# Fitting an antibody to a phosphatase surface

The target is a Pseudomonadota protein annotated as a DSP-PTPase phosphatase fused to an NAD+ kinase domain; the sequence here may cover just one domain. The site consists mostly of loops, with a few helical residues.

Target: MSTSLSTYLCTAFLGLSTALCTSLSTHAYAQNTQNAQNIDAPNVVPITAQLTTSGQPTAKALESLSAQGYEAVIYLAPPHVSDAVREENIIVGRQNMLFVNIPIVFNKPAVSDYETFAAILQGLGNKKVLVHCQVNMRASTMVFLYRVVVGKEDPSIAYESVSKVWTPSGPWKQLMLDVLQKHKISFEPY

Starting antibody Fv: VH: QVQLVQSGAEVKKPGASVKVSCKASGYTFTGYAIHWVRQAPGQGLEWMGYINSDDGETSYHQNFKDRVTMTRDTSISTAYMELSRLRSDDTAVYYCARSDLITGIPDGFDIWGQGTTVTVSS VL: DIVMSQSPSSLSASVGDRVTITCKSSQSLLDEKLGLTSLAWYQQKPGKSPKLLIYWASRLHSGVPDRFSGSGSGTDFTLTISSLQPEDFATYYCQQTYSGVTFGQGTKLEIK

Predicted starting complex, target first:
């Protein structure tokens, strides 16, 4: 018997509507898949109408984000990685978008990186956000954790956006286990 | 700003060893691999191997496997390549270069050292 | 080792010309899970270190002029310079990083 997203409604004190997000996410996902193919970046994964994960967009792709309705970029790699666009903060900022960099060295993710990411993303509300890193390994994993911990989504369904990109291993698998355990969520990443 | 700086030129006799250093600055050293590539006079580029700067794990090309040792010292952000039992055809410029560690398959080498000329002459 | 074969080994061209250099690998360089192709292009001038131009077959490295482009997939790859400039006379290398690391033998581009 599937636990509907309405199960979270016992705690839906109107600050979070998980059931509405799930329904809107399905329709918006189909529309965004067609639109998101205009982002020139590795491994683009539309999550909802308001949330897309990807690898590093080209400078030209970054220049077109506000025309696609994006309002913020959260960049999860250190700014001196090999594929970084050095002016990314300027390109995003001059479009009157928010730019946030959470520089996560790939082999050293921490629970505090997730907590910072989750606080920032939650604070963006209904804004249309691109979350990206180099190849979407960091971004897909962090967004998965956010969707499950904050969004109260079914982990086995939310995890599909990670498995399209990679099978998390090493410190990233451990990060997922640590965050899920902290929030008493039962799920074994595969 | 992001750079790799190598030790100076070396002149060696056949049978000796050489140890070349490669000091990183401007980035988190343990987030990357350091590759060693050599170029004999008038020739192309020849990959020798790499070291994972974080855990020190190495992978050597079979042509160098029995003569090369790659190490690093994370406290000073420096990688080393030592080539033993030198012979005259080891005369080359030796480069260090970095790659990301994130895919298990290195992407491009975006930062190179300036090169170290090693001359092996009898 | 994966063999990387470049052609031509050398060519002469004039400023403003469109130049094409090819590289063939002995096996596919595509990582099917990530959709990435482990192929890079480098420029090297005499007495200098190689400089990264293109990575993952087609992505332009930061700071490289957009007259450079890379294309191809699987085993056949092309570097194109759309309008040759005086500073582009150099030797060009392709590189695979799919299994170990192998460079092509190089293509020397000279001014006519």
């Amino acid at each position: 018997m599937s636990t509907s997203l309405s199960t979270y409604l016992c705690t839906a004190f109107l600050g979070l509507s998980t059931a509405l997000c799930t329904s809107l996410s399905t329709h918006a996902y189909a529309q965004n898949t067609q639109n998101a193919q205009n982002i020139d970046a590795p491994n683009v994964v539309p999550i909802t109408a308001q949330l897309t994960t990807s690898g590093q967009p080209t400078a030209k792709a970054l220049e077109s984000l506000s025309a696609q309705g994006y309002e913020a970029v959260i960049y999860l790699a250190p700014p001196h990685v090999s594929d970084a666009v050095r002016e990314e903060n300027i390109i995003v900022g001059r479009q009157n978008m928010l730019f946030v960099n959470i520089p996560i060295v790939f082999n050293k993710p921490a629970v505090s990186d997730y907590e910072t990411f989750a606080a920032i993303l939650q604070g963006l509300g209904n804004k249309k956000v691109l979350v990206h890193c180099q190849v979407n390994m960091r971004a897909s994993t962090m967004v998965f954790l956010y969707r499950v911990v904050v969004g109260k989504e079914d982990p086995s369904i939310a995890y599909e956006s990670v498995s399209k990109v990679w099978t998390p291993s090493g410190p990233w698998k451990q990060l997922m286990l640590d965050v899920l355990q902290k929030h008493k969520i039962s799920f074994e990443p595969y | 700003q992001v750079q790799l700086v190598q030790s100076g030129a070396e002149v060696k006799k056949p049978g000796a060893s050489v140890k070349v250093s490669c000091k990183a600055s401007g980035y988190t050293f343990t987030g990357y691999a350091i590759h060693w590539v050599r170029q004999a006079p008038g020739q192309g580029l020849e990959w020798m191997g790499y070291i994972n700067s974080d855990d020190g794990e190495t992978s050597y090309h079979q042509n160098f496997k029995d003569r090369v040792t790659m190490t690093r010292d994370t406290s000073i952000s420096t990688a080393y390549m030592e080539l033993s039992r030198l012979r005259s055809d080891d005369t080359a410029v030796y480069y260090c270069a970095r790659s990301d560690l994130i895919t298990g398959i290195p992407d491009g080498f975006d930062i190179w050292g300036q090169g170290t000329t090693v001359t092996v002459s009898s | 080792d994966i063999v990387m074969s470049q052609s031509p080994s050398s060519l002469s061209a004039s400023v403003g010309d469109r130049v094409t250099i090819t590289c063939k690998s002995s096996q596919s360089l595509l990582d099917e899970k990530l959709g990435l192709t482990s192929l890079a292009w480098y420029q090297q001038k005499p007495g200098k270190s190689p400089k990264l131009l293109i990575y993952w077959a087609s992505r332009l490295h930061s700071g490289v002029p957009d007259r450079f482009s890379g294309s191809g997939s699987g085993t056949d790859f092309t570097l194109t310079i759309s309008s040759l400039q005086p500073e582009d006379f150099a030797t060009y290398y392709c590189q695979q990083t799919y299994s170990g690391v192998t460079f092509g033998q190089g293509t020397k581009l000279e001014i006519k």

Antibody residues carry H: (heavy) or L: (light) and are numbered sequentially along each chain; unprefixed residues are the target's. All structures and binding outcomes are computed, not measured.

## Step 1

Estimate whether combining H:p.Ile102Thr, L:p.Leu36Tyr, L:p.Tyr55His and L:p.Arg59Glu improves, impairs or maintains binding.

Result: It likely impairs binding greatly, and the starting design remains the running best. No reliable complex emerges, so explanations rest on the original contacts. L:Arg59 forms a salt bridge with Asp40, which glutamate would probably repel. H:Ile102 lies against Phe106, Gln134 and Val135, a largely nonpolar patch that may suit threonine less.

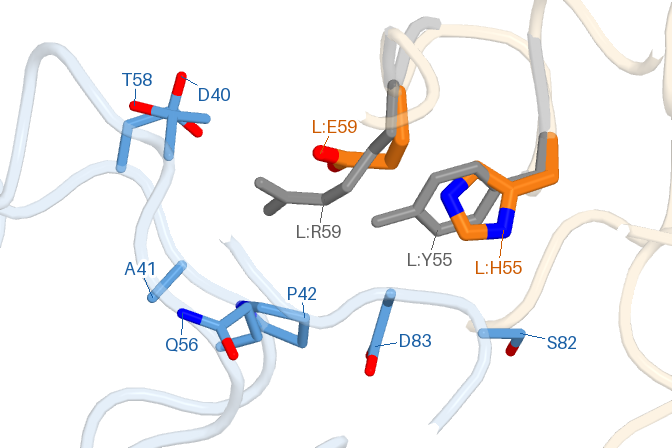
L:p.Arg59Glu and L:p.Tyr55His overlaid on the earlier pose (old side chains gray, new orange), with target Asp40, Pro42 and Asp83 in blue. Dashes in these pictures mark polar contacts in a single prediction; the description keeps to bonds found in a majority of the models.

## Step 2

Characterise the effect of H:p.Tyr32Arg, H:p.Arg98Lys and L:p.Leu34Lys on binding.

Result: Unfavourable: predicted binding suffers badly, and the antibody's placement is uncertain. Lysine may miss the hydrogen bond from H:Arg98 to the His80 backbone, while a charge replacing L:Leu34 seems ill suited to hydrophobic Met137.

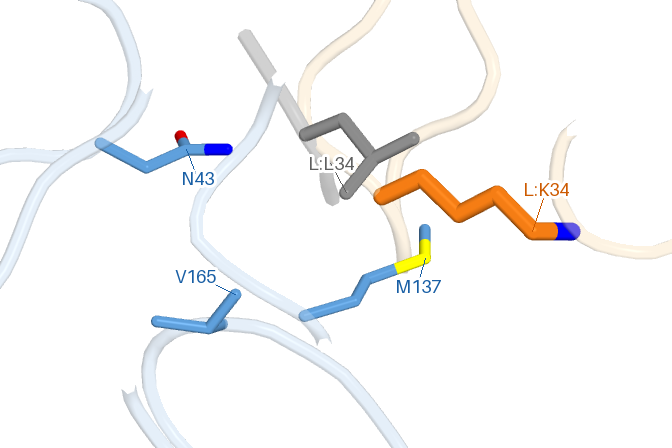
L:p.Leu34Lys with Asn43, Met137 and Val165.

## Step 3

Would H:p.Arg98Val, H:p.Asp110Leu, L:p.Leu34Lys and L:p.Ser62Tyr strengthen the antibody's grip?

Result: No, the predicted grip weakens sharply, leaving no trustworthy pose. Valine cannot reproduce the side-chain hydrogen bond from H:Arg98 to His80, and lysine again replaces the leucine touching Met137. Either could contribute.

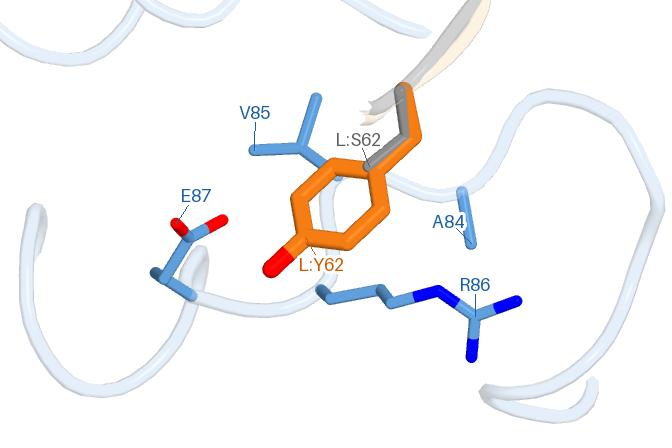
L:p.Ser62Tyr overlaid on the earlier pose, near Ala84 and Arg86.

## Step 4

Is the combination of H:p.Asn52Asp, H:p.Ser53Pro and L:p.Ser38Gly a gain in affinity?

Result: No, predicted affinity falls steeply, and the complex cannot be placed reliably. None of the original residues steadily touches the target, so contacts do not explain this.

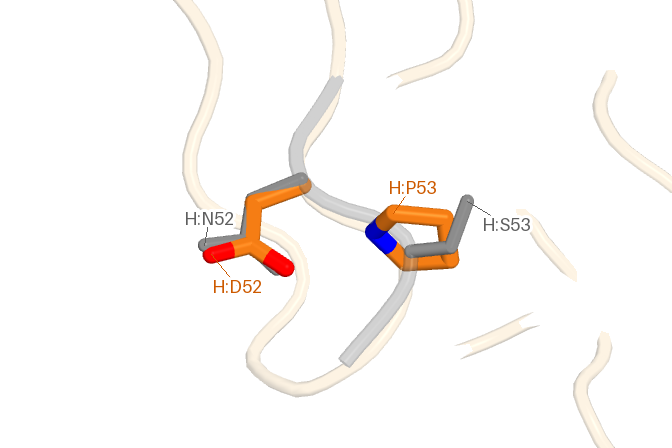
H:p.Asn52Asp and H:p.Ser53Pro overlaid on the earlier pose, with no target residue close enough to draw.

## Step 5

Estimate whether combining H:p.Gly26Leu, H:p.Arg98Gln, H:p.Ile102Pro and H:p.Asp110Ile improves, impairs or maintains binding.

Result: It likely impairs binding severely, with no dependable pose. Three substitutions alter contacting residues in CDR-H3, the third heavy-chain binding loop. Proline may distort the backbone beside Phe106, and glutamine may fall short of His80.

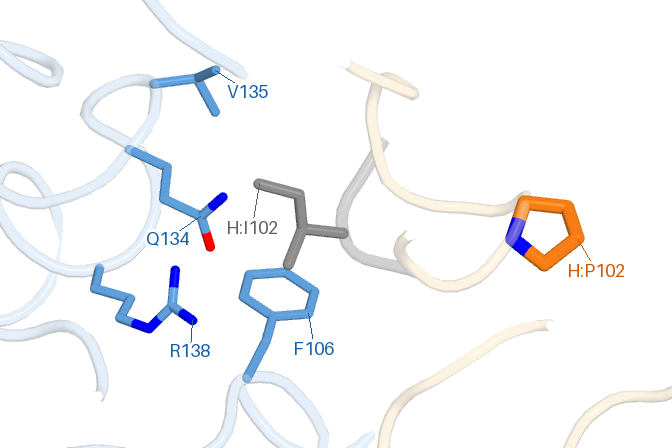
H:p.Ile102Pro overlaid on the earlier pose, near Phe106, Gln134 and Val135.

## Step 6

Characterise the effect of H:p.Ile102Val, H:p.Gly108His and L:p.Asp31Glu on binding.

Result: Favourable: predicted binding improves, and this becomes the running best. H:His108 hydrogen-bonds to Ser82, where glycine made no steady contact. The smaller H:Val102 retains only Phe106, and L:Glu31 has no steady partner. Elsewhere, L:Leu34 gains Val165 packing and a backbone hydrogen bond to Asn43, while H:Asp54 loses its bond to Asn107. The Ser82 bond plausibly helps, but no substitution is tested alone.

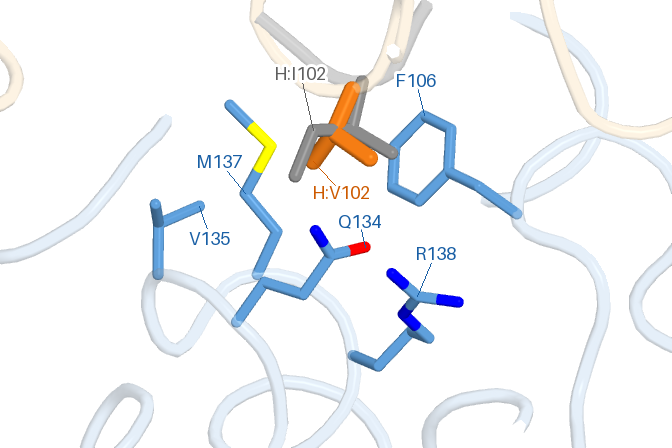
H:p.Ile102Val with Phe106, Gln134 and Val135.

## Step 7

Would H:p.Asn52Ser, H:p.Asp100Leu, H:p.Val102Thr and L:p.Leu36His strengthen the grip?

Result: No, the modelled grip is far weaker and its geometry uncertain. H:Asp100 hydrogen-bonds to Ser82 and Gln134, which a leucine side chain cannot do. Threonine may also be too polar beside Phe106.

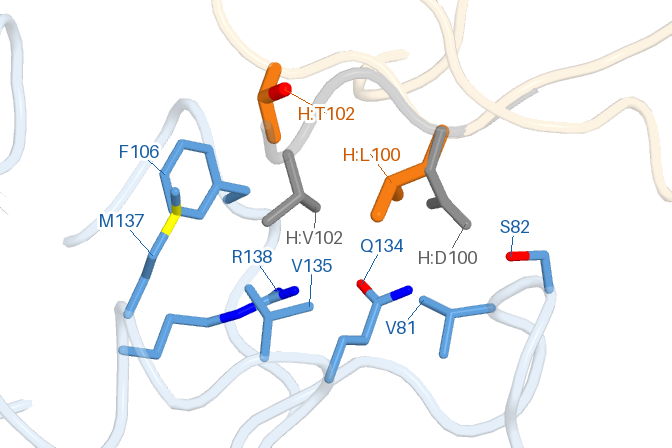
H:p.Asp100Leu and H:p.Val102Thr overlaid on the earlier pose, near Ser82, Phe106 and Gln134.

## Step 8

Do H:p.Gly31Asp, H:p.Ser53Pro and L:p.Leu36Asn together raise affinity?

Result: No, they greatly reduce predicted affinity. This happens although H:Asp31 rests against Val105 and forms a salt bridge with Lys108. L:Asn36 loses leucine's glancing contacts with Pro42 and Val135, a possible cause, though a small change for so large a drop.

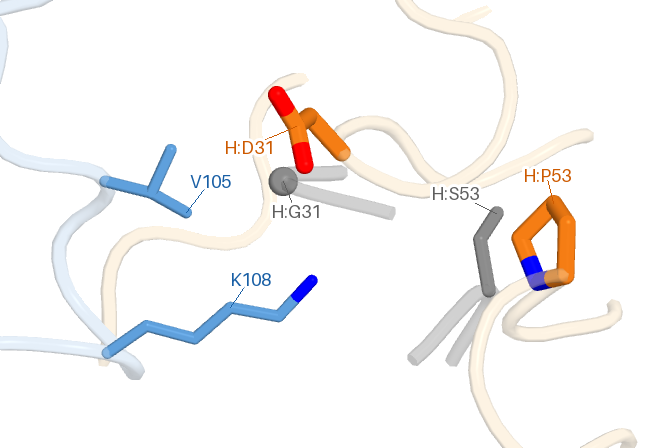
H:p.Gly31Asp and H:p.Ser53Pro with Val105 and Lys108.

## Step 9

Estimate whether combining H:p.Gly31Asp, H:p.Asp55Asn, L:p.Ser38Ala and L:p.Ser58Lys improves, impairs or maintains binding.

Result: It likely improves binding, and all four enter the running best. H:Asp31 presses on Val105, which glycine only grazed; the other three make no steady contact. L:Leu36 settles against Val135 and L:Lys33 hydrogen-bonds to the Ser163 backbone, while H:Val2 leaves His80. Since H:Asp31 also appears in step 8, its companions there probably caused that loss.

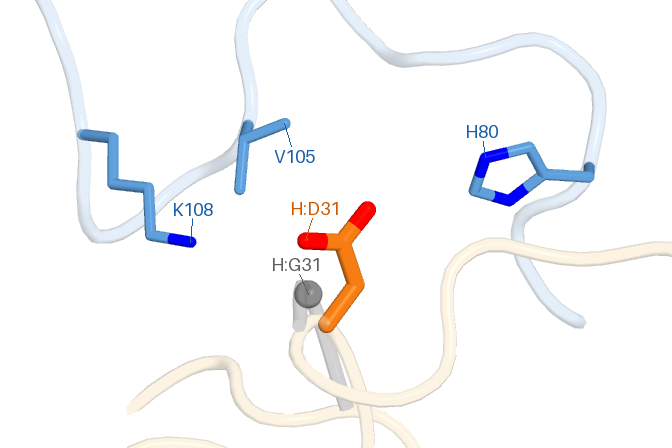
H:p.Gly31Asp with His80, Val105 and Lys108.

## Step 10

Characterise the effect of H:p.Asp31Glu, H:p.Leu101Phe and L:p.Leu34Tyr on binding.

Result: Unfavourable: computed binding suffers greatly. H:Glu31 adds a hydrogen bond to His80, but the backbone bonds from H:Leu101 to Asn107 and from L:Leu34 to Asn43 disappear. The bulkier aromatic rings may push their loops out of position.

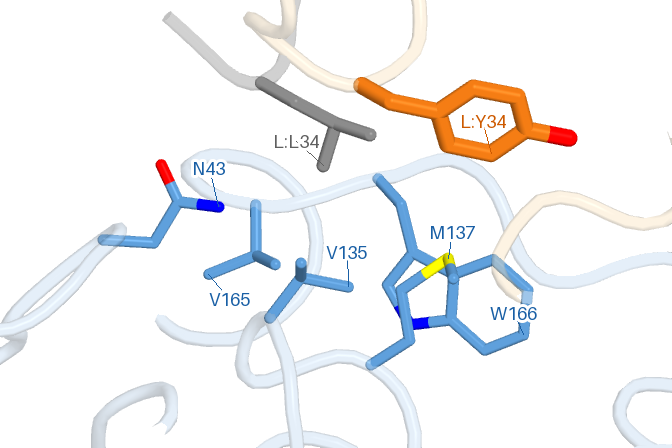
L:p.Leu34Tyr with Asn43, Met137 and Trp166.

## Step 11

Would H:p.Tyr32Asp, H:p.Asp54His, H:p.Asp110Lys and L:p.Leu36Gln strengthen the grip?

Result: No, a much weaker grip is predicted, without a credible pose. Possible costs include the H:Asp54 salt bridge with Lys108, the H:Tyr32 hydrogen bond to the His80 backbone, and the nonpolar fit of L:Leu36 against Val135.

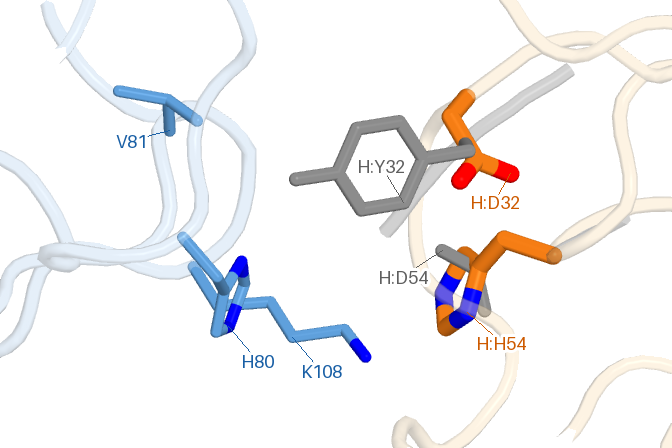
H:p.Tyr32Asp and H:p.Asp54His overlaid on the earlier pose, near His80, Val81 and Lys108.

## Step 12

Is the combination of H:p.Asp100Gln, H:p.Val102Tyr, H:p.Ile105Tyr and L:p.Tyr55Lys a gain in affinity?

Result: No, predicted affinity drops sharply. L:Lys55 forms a salt bridge with Asp83, and H:Tyr105 hydrogen-bonds to Asp83 and Gln134. However, H:Asp54 loses Lys108, H:His108 loses its Ser82 bond, and H:Asp107 sits near the like-charged Asp83. The two new tyrosines may crowd the loop, costing more than the added bonds repay.

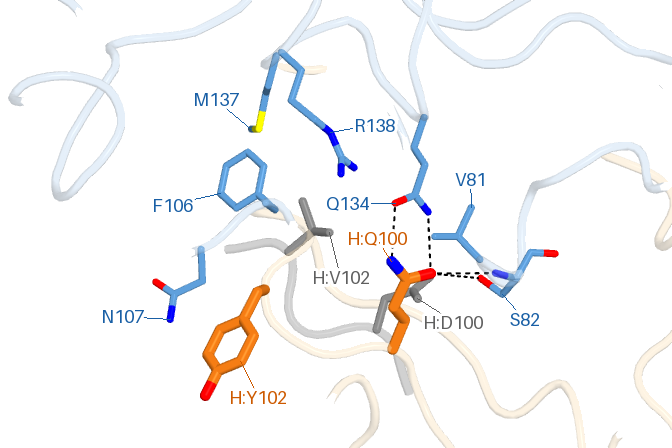
H:p.Asp100Gln and H:p.Val102Tyr with Ser82, Phe106, Asn107 and Gln134.

## Step 13

Estimate whether combining H:p.Tyr32Gln, H:p.Thr103Met, H:p.Ile105Trp and L:p.Leu36Val improves, impairs or maintains binding.

Result: It likely impairs binding greatly. H:Met103 reaches Met137, but H:Gln32 lacks tyrosine's bond to His80, and neither H:Trp105 nor L:Val36 holds Val135. Tryptophan may be too large and valine too short, suggesting that shape matters alongside hydrophobicity.

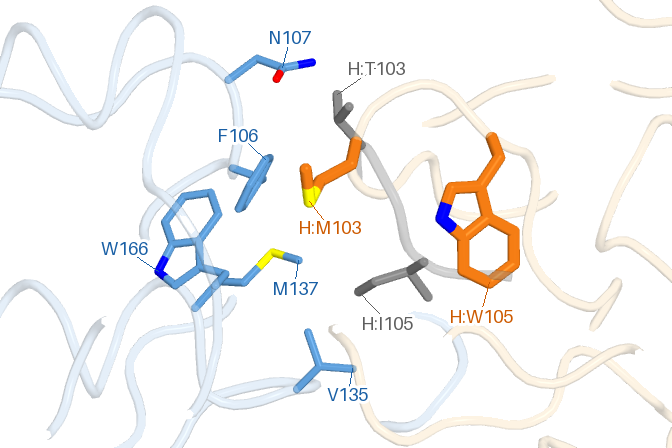
H:p.Thr103Met and H:p.Ile105Trp with Phe106, Val135 and Met137.

## Step 14

Characterise the effect of H:p.Val102Ile, H:p.His108Gly, L:p.Ala38Ser and L:p.Lys58Ser on binding.

Result: Unfavourable: predicted binding suffers heavily, and the pose becomes unreliable. All four restore starting residues, so at least one earlier change appears important in this background. Removing H:His108 from Ser82 is a plausible cause, though not isolated.

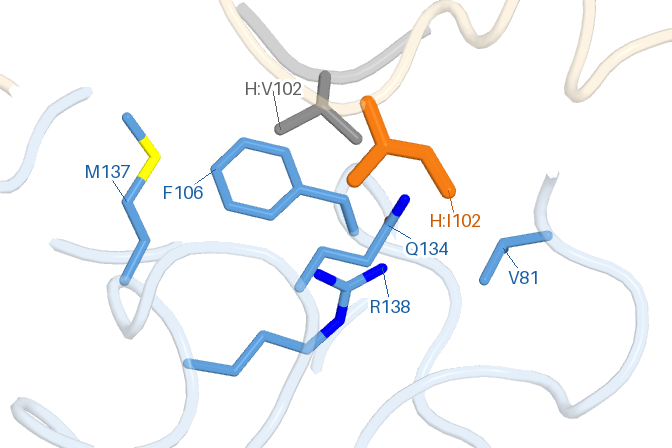
H:p.Val102Ile with Val81, Phe106 and Gln134.

## Step 15

Would H:p.Ser53Pro, H:p.Gly104Ser, H:p.His108Ile and H:p.Asp110Phe strengthen the grip?

Result: Yes, predicted binding strengthens, and all four are kept. H:Ile108 and H:Phe110 both lie against Ser82, with H:Ile108 hydrogen-bonding through its backbone. L:His61 gains a bond to the Ser82 backbone, although H:Tyr32 and L:Lys33 lose their bonds to His80 and Ser163. Nonpolar neighbours may shield the hydrogen bonds around Ser82 from water.

H:Pro53 and H:Ser104 make no steady contact. Tolerance of proline here points to L:p.Leu36Asn as the likelier problem in step 8.

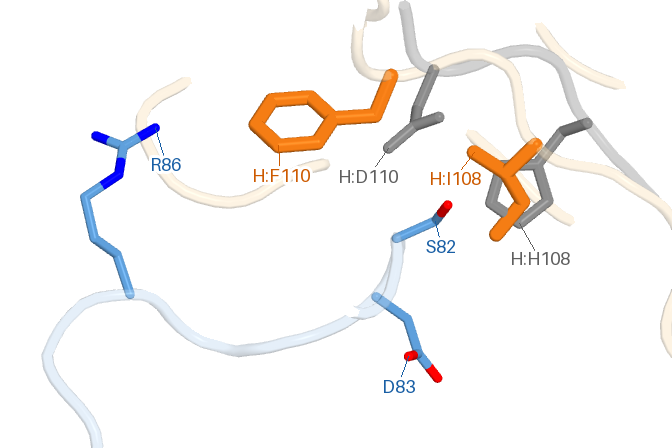
H:p.His108Ile and H:p.Asp110Phe with Ser82, Asp83 and Arg86.

## What the target wants

The best design overall comes from step 15 and also carries the substitutions of steps 6 and 9, with isoleucine superseding H:His108. It is predicted to bind far better than the start, through a confidently modelled interface.

Final design: VH: QVQLVQSGAEVKKPGASVKVSCKASGYTFTDYAIHWVRQAPGQGLEWMGYINPDNGETSYHQNFKDRVTMTRDTSISTAYMELSRLRSDDTAVYYCARSDLVTSIPDIFFIWGQGTTVTVSS VL: DIVMSQSPSSLSASVGDRVTITCKSSQSLLEEKLGLTALAWYQQKPGKSPKLLIYWAKRLHSGVPDRFSGSGSGTDFTLTISSLQPEDFATYYCQQTYSGVTFGQGTKLEIK

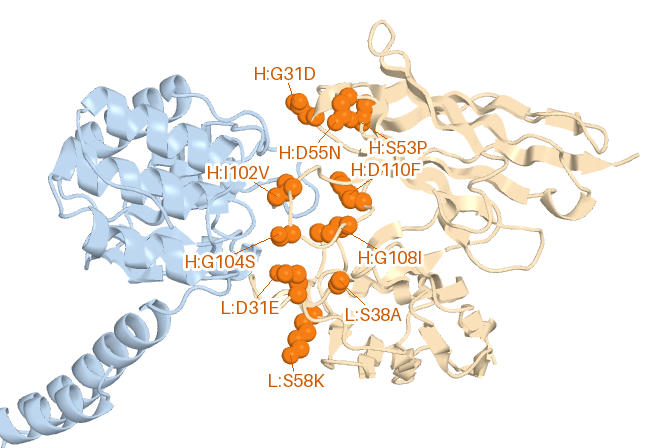
The final complex, with the target pale blue, the antibody pale orange and side chains differing from the start as orange spheres.

The predictions favor hydrogen bonds to the His80–Ser82 loop from H:Arg98, H:Asp100 and L:His61, with hydrophobic H:Ile108 and H:Phe110 alongside. Across Phe106, Val135 and Met137, they favor aliphatic side chains of moderate size: H:Val102, H:Ile105 and L:Leu34, with L:Leu36 nearby. Charges are best paired, with H:Asp31 and H:Asp54 facing Lys108 and L:Arg59 facing Asp40.

They disfavor designs that break those pairs, replace H:Arg98, H:Asp100 or L:Leu36, or put polar or bulky aromatic residues on that aliphatic patch. Because every step changes several residues, each individual preference remains an inference.